Mutations in a minibinder against a Streptomyces DUF2267 domain-containing protein

The target is a DUF2267 domain-containing protein from Streptomyces.

Target sequence: MADPMAPDDVLRACGYLEAVWREDAADMAALLTCEPGETATAVLLAELGDNIMQRMFPPQFGVRDGLSARDLADAAERMSSDPTVRVSTVLLETLKAIAVAATPDQAEIVARSLIEYLLAISDATPDDVLPMLHTLRQSALQRDS

Starting binder sequence: SDFISLKWSKHFVIAIKNALELLKSFMEDSSDDDDDDDDDDREIAEELLEMFPKELKELGDDELYDVVLEILK

The predicted pose of the binder on its target:
Amino acid sequence: MADPMAPDDVLRACGYLEAVWREDAADMAALLTCEPGETATAVLLAELGDNIMQRMFPPQFGVRDGLSARDLADAAERMSSDPTVRVSTVLLETLKAIAVAATPDQAEIVARSLIEYLLAISDATPDDVLPMLHTLRQSALQRDS
Amino acid sequence: SDFISLKWSKHFVIAIKNALELLKSFMEDSSDDDDDDDDDDREIAEELLEMFPKELKELGDDELYDVVLEILK
């Protein structure tokens, strides 16, 4: 289970995804540049995907506030055993493993894989990419206020 | 039932294909014994390369499974 991402990290990840989607090479290069001690942007992409997956799947298996401990455990077992959830987990672990030492070209491919994954799990179309990224940014900013 | 219908939209296929091709490229760029500090990363990558076909076979989509096997070939 992933920890919540800091808002600045969400903004940098979403900014890079937008730059890749728009094919804006200057923004892509700028957003891959990190200060010492900052998490690499490619790693943030994998963390973002994992955070989104962990927010989207539990409701689909009936995980909600007010469940007894037994009902919660039953729902969690159904979720962790679901083949689609398991393939998604392997996909995101793969992106994380590659991201640790990704070159700029590899980071772009990580981003493209993540965008396609987000479209798949949201049942969305390419026209939804920029609105979806905007929503993610706004949610992260409001979480801090 | 199949309430979560991620089944094999072209976007899911593309996401998996991109990740697998990166993982293969990562493994192919690992040369002989010169990269000792990357041994843990290579083992993780090898495990992930084996897990994709395994999990896809359990999902039961023969078409996507065959696509993945072709990529890993």
């Amino acid at each position: 289970m992933a920890d919540p991402m800091a808002p600045d990290d969400v903004l940098r990840a979403c900014g890079y995804l937008e730059a890749v989607w728009r094919e804006d090479a200057a923004d892509m290069a700028a957003l891959l540049t990190c200060e010492p001690g900052e998490t690499a942007t490619a790693v943030l992409l994998a963390e973002l995907g994992d955070n989104i997956m962990q927010r989207m799947f539990p409701p689909q298996f009936g995980v909600r506030d007010g469940l007894s401990a037994r009902d919660l455990a039953d729902a969690a077992e159904r979720m962790s055993s679901d083949p689609t959830v398991r393939v998604s987990t392997v996909l995101l672990e793969t992106l994380k493993a590659i991201a640790v030492a990704a070159t700029p070209d590899q980071a772009e491919i990580v981003a493209r894989s993540l965008i396609e994954y987000l479209l798949a799990i949201s049942d969305a179309t390419p026209d939804d990419v920029l609105p979806m990224l905007h929503t993610l940014r706004q949610s992260a900013l409001q979480r801090d206020s | 039932s199949d309430f979560i219908s991620l089944k094999w939209s072209k976007h899911f296929v593309i996401a998996i294909k991109n990740a697998l091709e990166l993982l293969k490229s990562f493994m192919e760029d690992s040369s002989d014994d010169d990269d000792d500090d990357d041994d843990d990363d290579r083992e993780i990558a090898e495990e992930l390369l084996e897990m994709f076909p395994k999990e896809l076979k359990e999902l039961g989509d023969d078409e996507l499974y065959d696509v993945v096997l072709e990529i890993l070939k």

All structures and binding effects described here are predicted by computation, and none has been measured.

The first mutant, L23Q+F52L, is predicted to impair binding relative to the starting design, which remains the reference. In the reference, binder L23 in helix 1 lies against target T94 and I98, and binder F52 in helix 2 covers target V90, L91 and T94. The mutant cannot be placed reliably, but a polar glutamine and a smaller leucine plausibly cover this largely nonpolar surface less well.

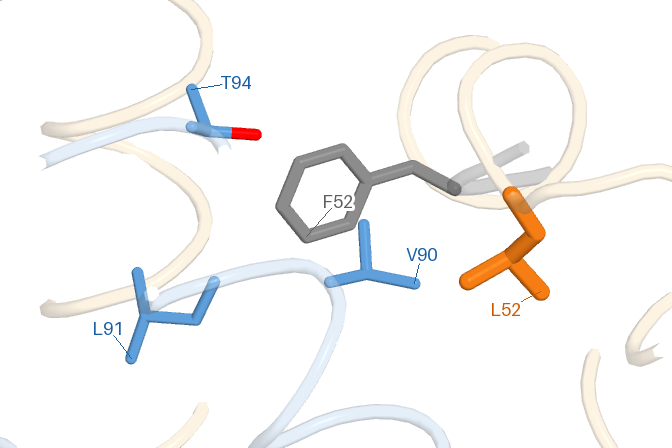
F52L beside target V90, L91 and T94, with the old side chain gray, the new one orange and target residues blue. Each close-up shows one of several predicted models, with close polar atoms joined by dashes; only those that persist from model to model count as bonds in the text.

F3Y+L22F is disfavored by the calculation. Binder F3, in a loop, originally meets target Q60, while L22 in helix 1 sits among target I98, Q106, I109 and V110. An aromatic ring may fit poorly among them, although the mutant's contacts are too uncertain to confirm this.

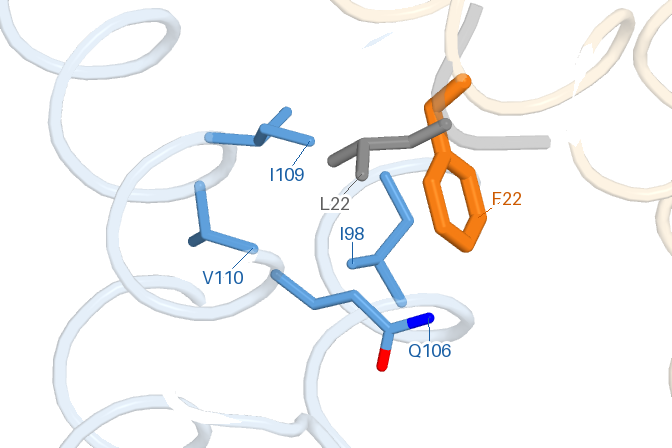
L22F with target I98, Q106, I109 and V110.

The calculation disfavors A15V+L56F. Binder A15 in helix 1 rests against target E116 and Y117 and hydrogen-bonds through its backbone to target S113, and L56 in helix 2 contacts target V87. Both replacements add bulk, so crowding is possible, but no dependable model of the complex emerges.

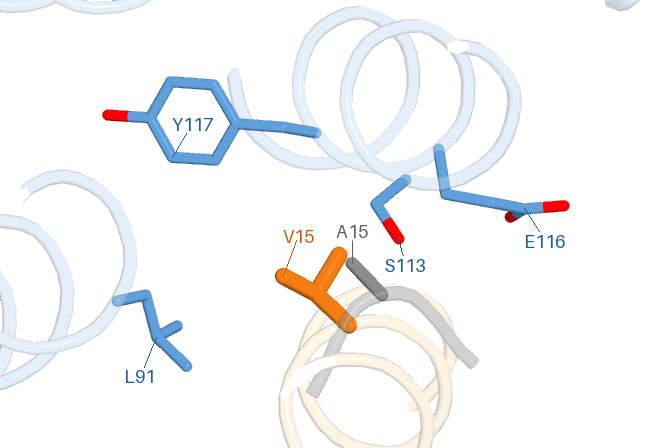
A15V with target L91, S113, E116 and Y117.

A15Y+I44M is also predicted to impair binding. Binder I44 in helix 2 only grazes target A97, whereas A15 lies close against a target helix. Tyrosine may hold the helices apart, though the mutant's placement is unresolved.

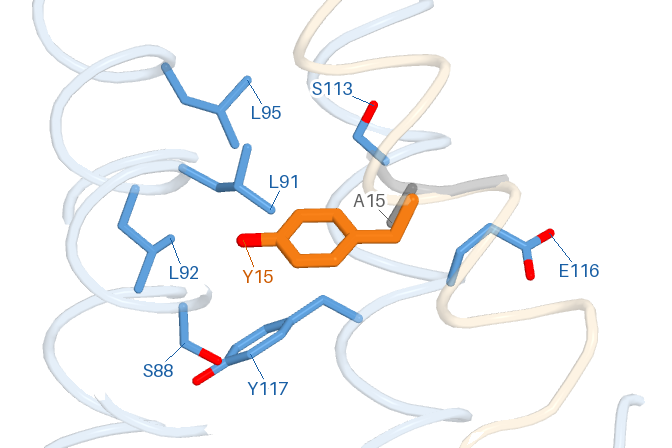
A15Y amid target residues including L91, S113, E116 and Y117.

L6Y+L48I leaves predicted binding about the same and is not retained. Binder loop residue L6 contacts target F57, T84, A120 and I121, but tyrosine merely brushes T84. In helix 2, binder L48 meets target E93 and T94, and isoleucine keeps only T94. Contacts from binder F3 to target Q60, L22 to V110 and F26 to I98 also disappear. Binder W8 settles onto target T84 and V87, which may offset these losses.

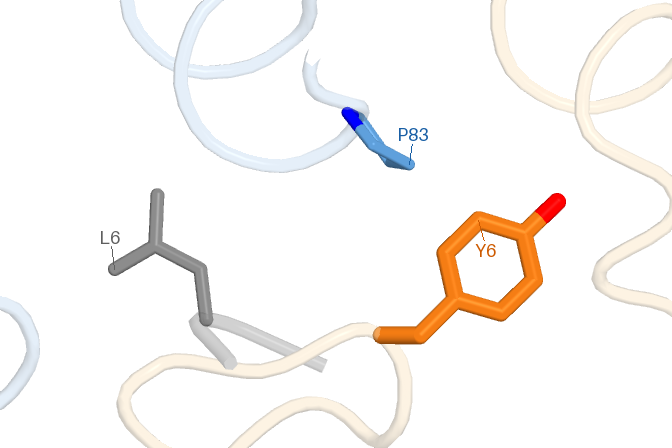
L6Y near target P83, with the old binder superimposed on the new pose.

W8V+A19I+S30L is predicted to improve binding and becomes the reference. Binder A19 in helix 1 scarcely reaches target L91, T94, L95 and S113, whereas isoleucine sits firmly against them. Binder positions 8 and 30 make no persistent target contact before or after, so filling this mostly hydrophobic site is the likeliest explanation, although A19I is not tested alone. The gain comes despite binder A15 losing its hydrogen bond to target S113, N18 its contact with S113, and L22 its contact with target V110.

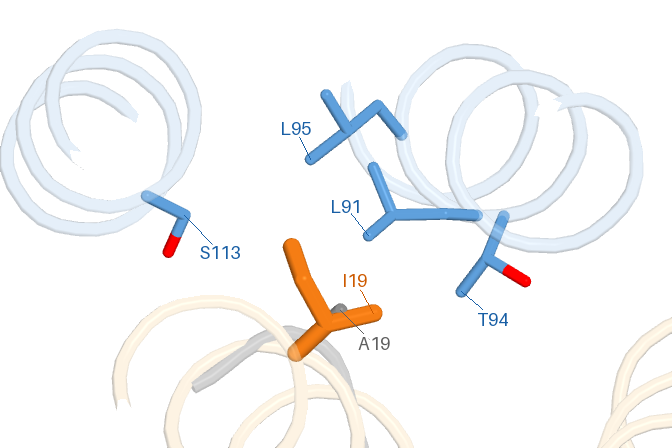
A19I with target L91, T94, L95 and S113.

A15E+L48K is strongly disfavored by the calculation. The mutations put charges where binder A15 meets target E116 and Y117 and binder L48 meets target E93 and T94. The new arrangement is uncertain, but a glutamate beside target E116 could suffer repulsion as well as crowding.

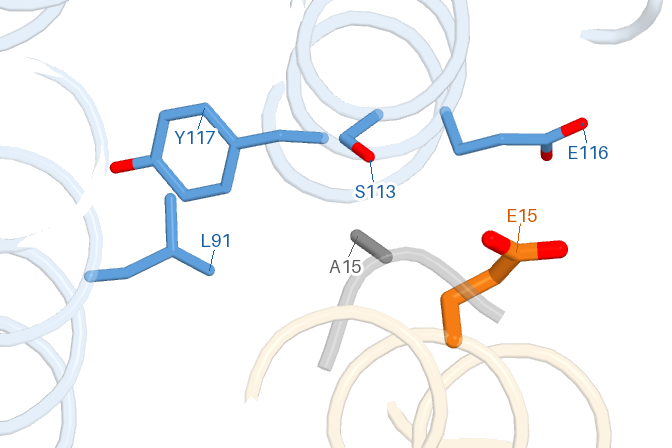
A15E overlaid on the earlier design's pose, with target L91, S113, E116 and Y117.

For F3L+I19F+L48I, the prediction is a large impairment of binding. In the reference, binder F3 only skims target Q60 and D82, and L48I has already appeared in a neutral mutant. Suspicion therefore falls on I19F, whose ring may overfill the site that accommodates isoleucine, though no reliable structure confirms it.

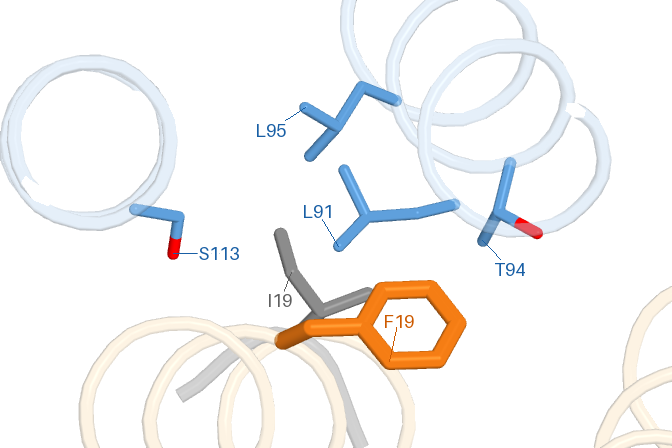
I19F with target L91, T94, L95 and S113.

L22I+L59T is disfavored by the calculation. Isoleucine at binder position 22 keeps target I98 and I109 but loses Q106. In helix 2, binder L59 spans target P83, T84 and V87, while threonine reaches only P83. The reduced coverage apparently outweighs a new contact from binder F12 to target L91 and a salt bridge from binder E58 to target R86.

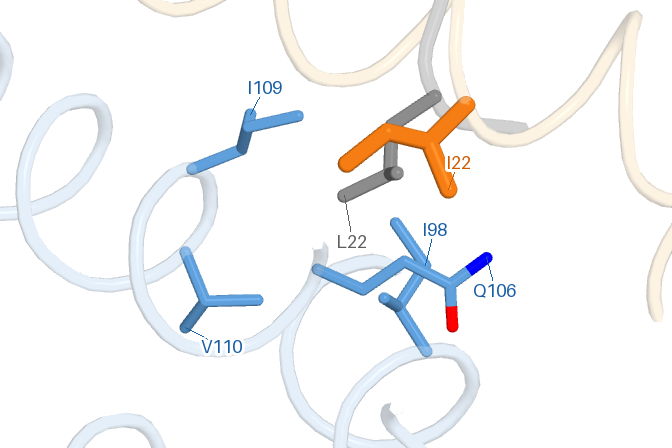
L22I with target I98, Q106, I109 and V110.

F12Y+L56F is predicted to impair binding severely. Binder F12 in helix 1 nestles against target V87, Y117 and A120, and binder L56 also meets V87. Burying a hydroxyl and adding a ring in one cluster may be costly, but the mutant's contacts cannot be assigned.

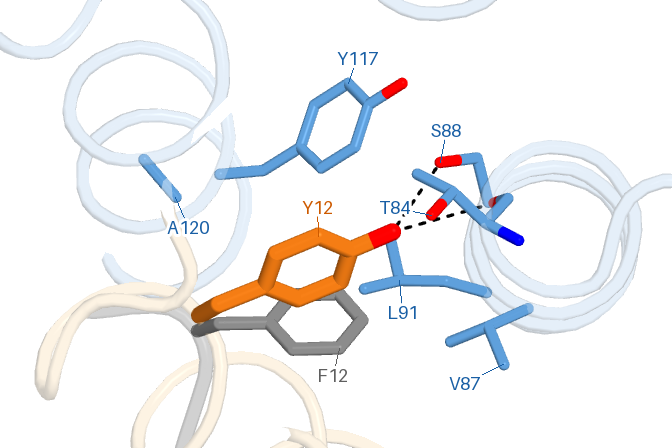
F12Y amid target residues including V87, Y117 and A120.

The calculation also disfavors L6Y+L59G. Binder L6 contacts target T84, A120 and I121, and binder L59 covers the neighboring patch around target P83. The mutant has no well-defined placement, but glycine removes a contacting side chain and may destabilize helix 2.

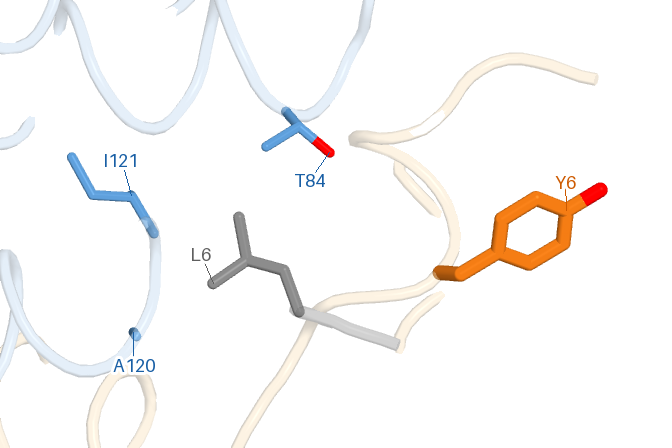
L6Y overlaid on the earlier design's pose, with target T84, A120 and I121.

F52M+L59F is essentially neutral in the calculation, so the reference stands. Methionine at binder position 52 retains target V90 and L91 but loses T94, and phenylalanine at 59 retains target P83 and V87 but loses T84. Keeping the most hydrophobic partners may be sufficient.

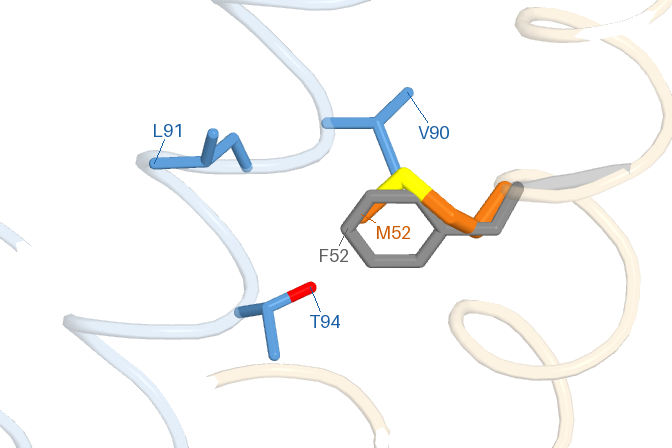
F52M with target V90, L91 and T94.

L22A+F52L is predicted to impair binding. Alanine at binder position 22 reaches only target I109, and leucine at 52 only target V90. Binder L6 also loses target A120, and binder F12 loses target V87. The smaller side chains seem to leave too much nonpolar surface uncovered.

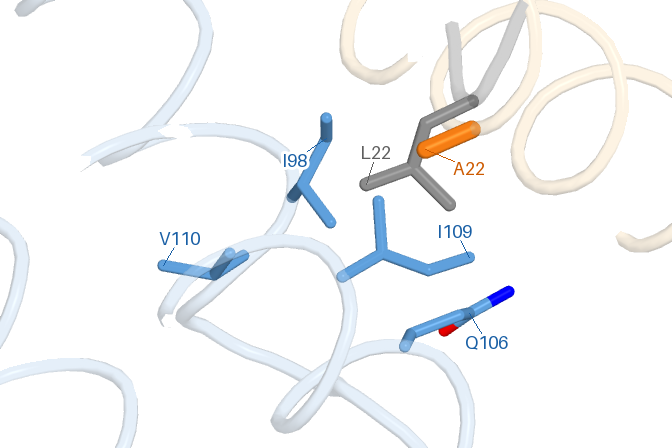
L22A with target I98, Q106, I109 and V110.

M51K+L59F is strongly favored by the calculation and becomes the reference. Lysine at binder position 51 in helix 2 preserves methionine's contact with target V90 and adds a salt bridge to target E93, as suits a long hydrocarbon chain with a positive tip. Binder F59 again holds target P83 and V87 without T84, and binder E55 shifts from target V87 to V90. Because L59F is neutral alongside F52M, the salt bridge is the more plausible source of the gain, although neither mutation is isolated.

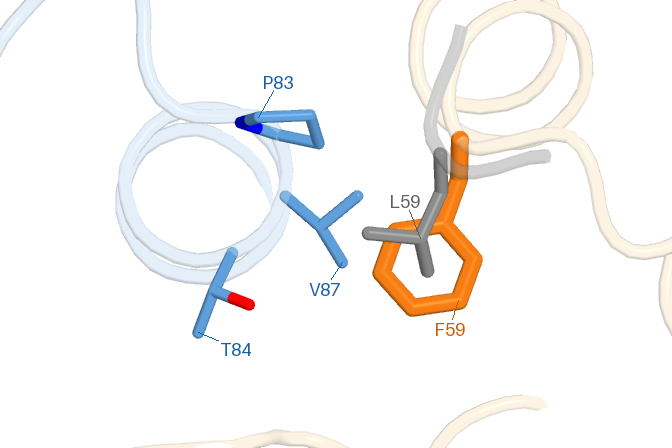
L59F with target P83, T84 and V87.

L6A+L48K is predicted to impair binding greatly. Alanine at binder position 6 gives up target T84, A120 and I121. Lysine at 48 forms a salt bridge with target E93 but leaves T94, while binder F12 gains target Y117 and binder F59 gains target T84. These additions apparently cannot replace the leucine contacts, perhaps partly because binder K51 already pairs with target E93.

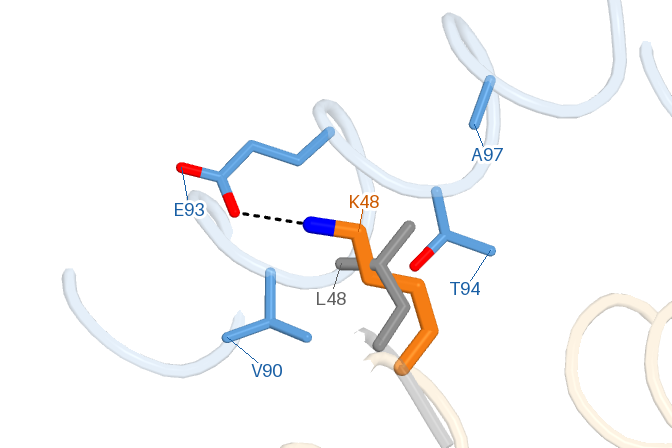
L48K with target V90, E93, T94 and A97.

The calculation strongly disfavors L23Q+L48K as well. Both binder leucines contact target T94, with L23 extending to target I98 and L48 to target E93. The mutant's geometry is uncertain, but polar replacements probably disrupt this shared hydrophobic patch.

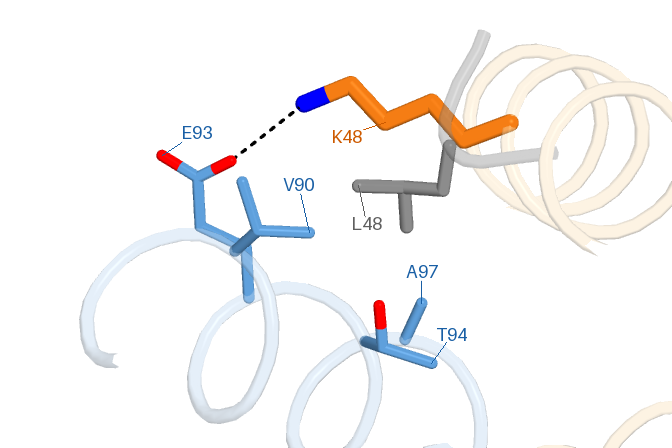
L48K beside target V90, E93, T94 and A97.

I16V+F26I is predicted to improve binding and is carried forward. In helix 1, binder F26 only grazes target A97, whereas isoleucine rests against target I98. Valine at binder position 16 gives up a marginal contact with target L91. Elsewhere, binder L6 gains a backbone hydrogen bond to target T84, and binder L56 loses target V87. A better fit at target I98 may explain the gain, but the two mutations cannot be separated.

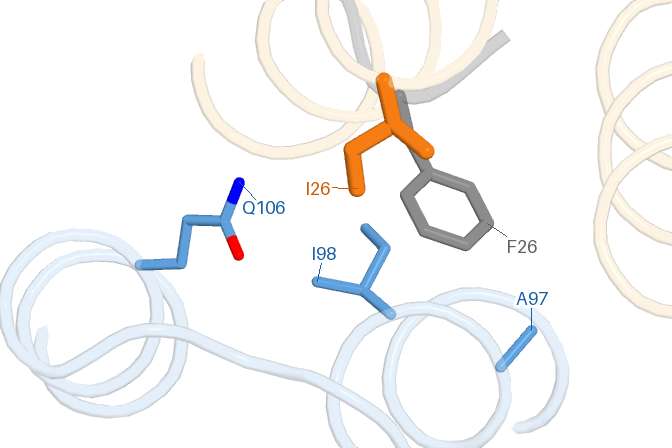
F26I with target A97, I98 and Q106.

The best design overall is this last mutant, which carries W8V+I16V+A19I+F26I+S30L+M51K+L59F. The calculation strongly favors it over the starting design and models its interface with confidence.

Final binder sequence: SDFISLKVSKHFVIAVKNILELLKSIMEDLSDDDDDDDDDDREIAEELLEKFPKELKEFGDDELYDVVLEILK

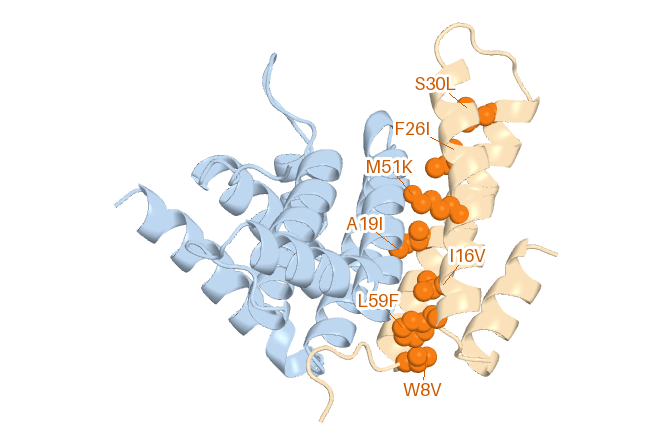
The whole final complex, with the target pale blue, the binder pale orange and side chains that differ from the start as orange spheres.

For this target, the predictions favor a closely fitted hydrophobic face bordered by complementary charges, with individual preferences inferred from combined mutations. In binder helix 1, they favor a small alanine at 15, isoleucine at 19 against target L91, T94 and L95, and aliphatic L22, L23 and I26 around target I98. Binder F12 covers target V87 and A120, and loop residue L6 reaches target T84, A120 and I121. In helix 2, they favor an aliphatic residue at 48, phenylalanine or possibly methionine at 52, and phenylalanine or leucine at 59. Binder K51 supplies a positive charge for target E93. Binder E55 and E58 pair with target R86, and binder H11 hydrogen-bonds to target E116, although these positions are never varied.

The predictions argue against mutants with larger residues at binder position 15, aromatic rings at 19, 22 or 56, tyrosine at 12, or polar residues at 23 and 48. They also disfavor those with leucine at 52 or much shorter side chains at 6, 22 or 59. A new salt bridge appears most useful when the existing hydrophobic contacts are preserved.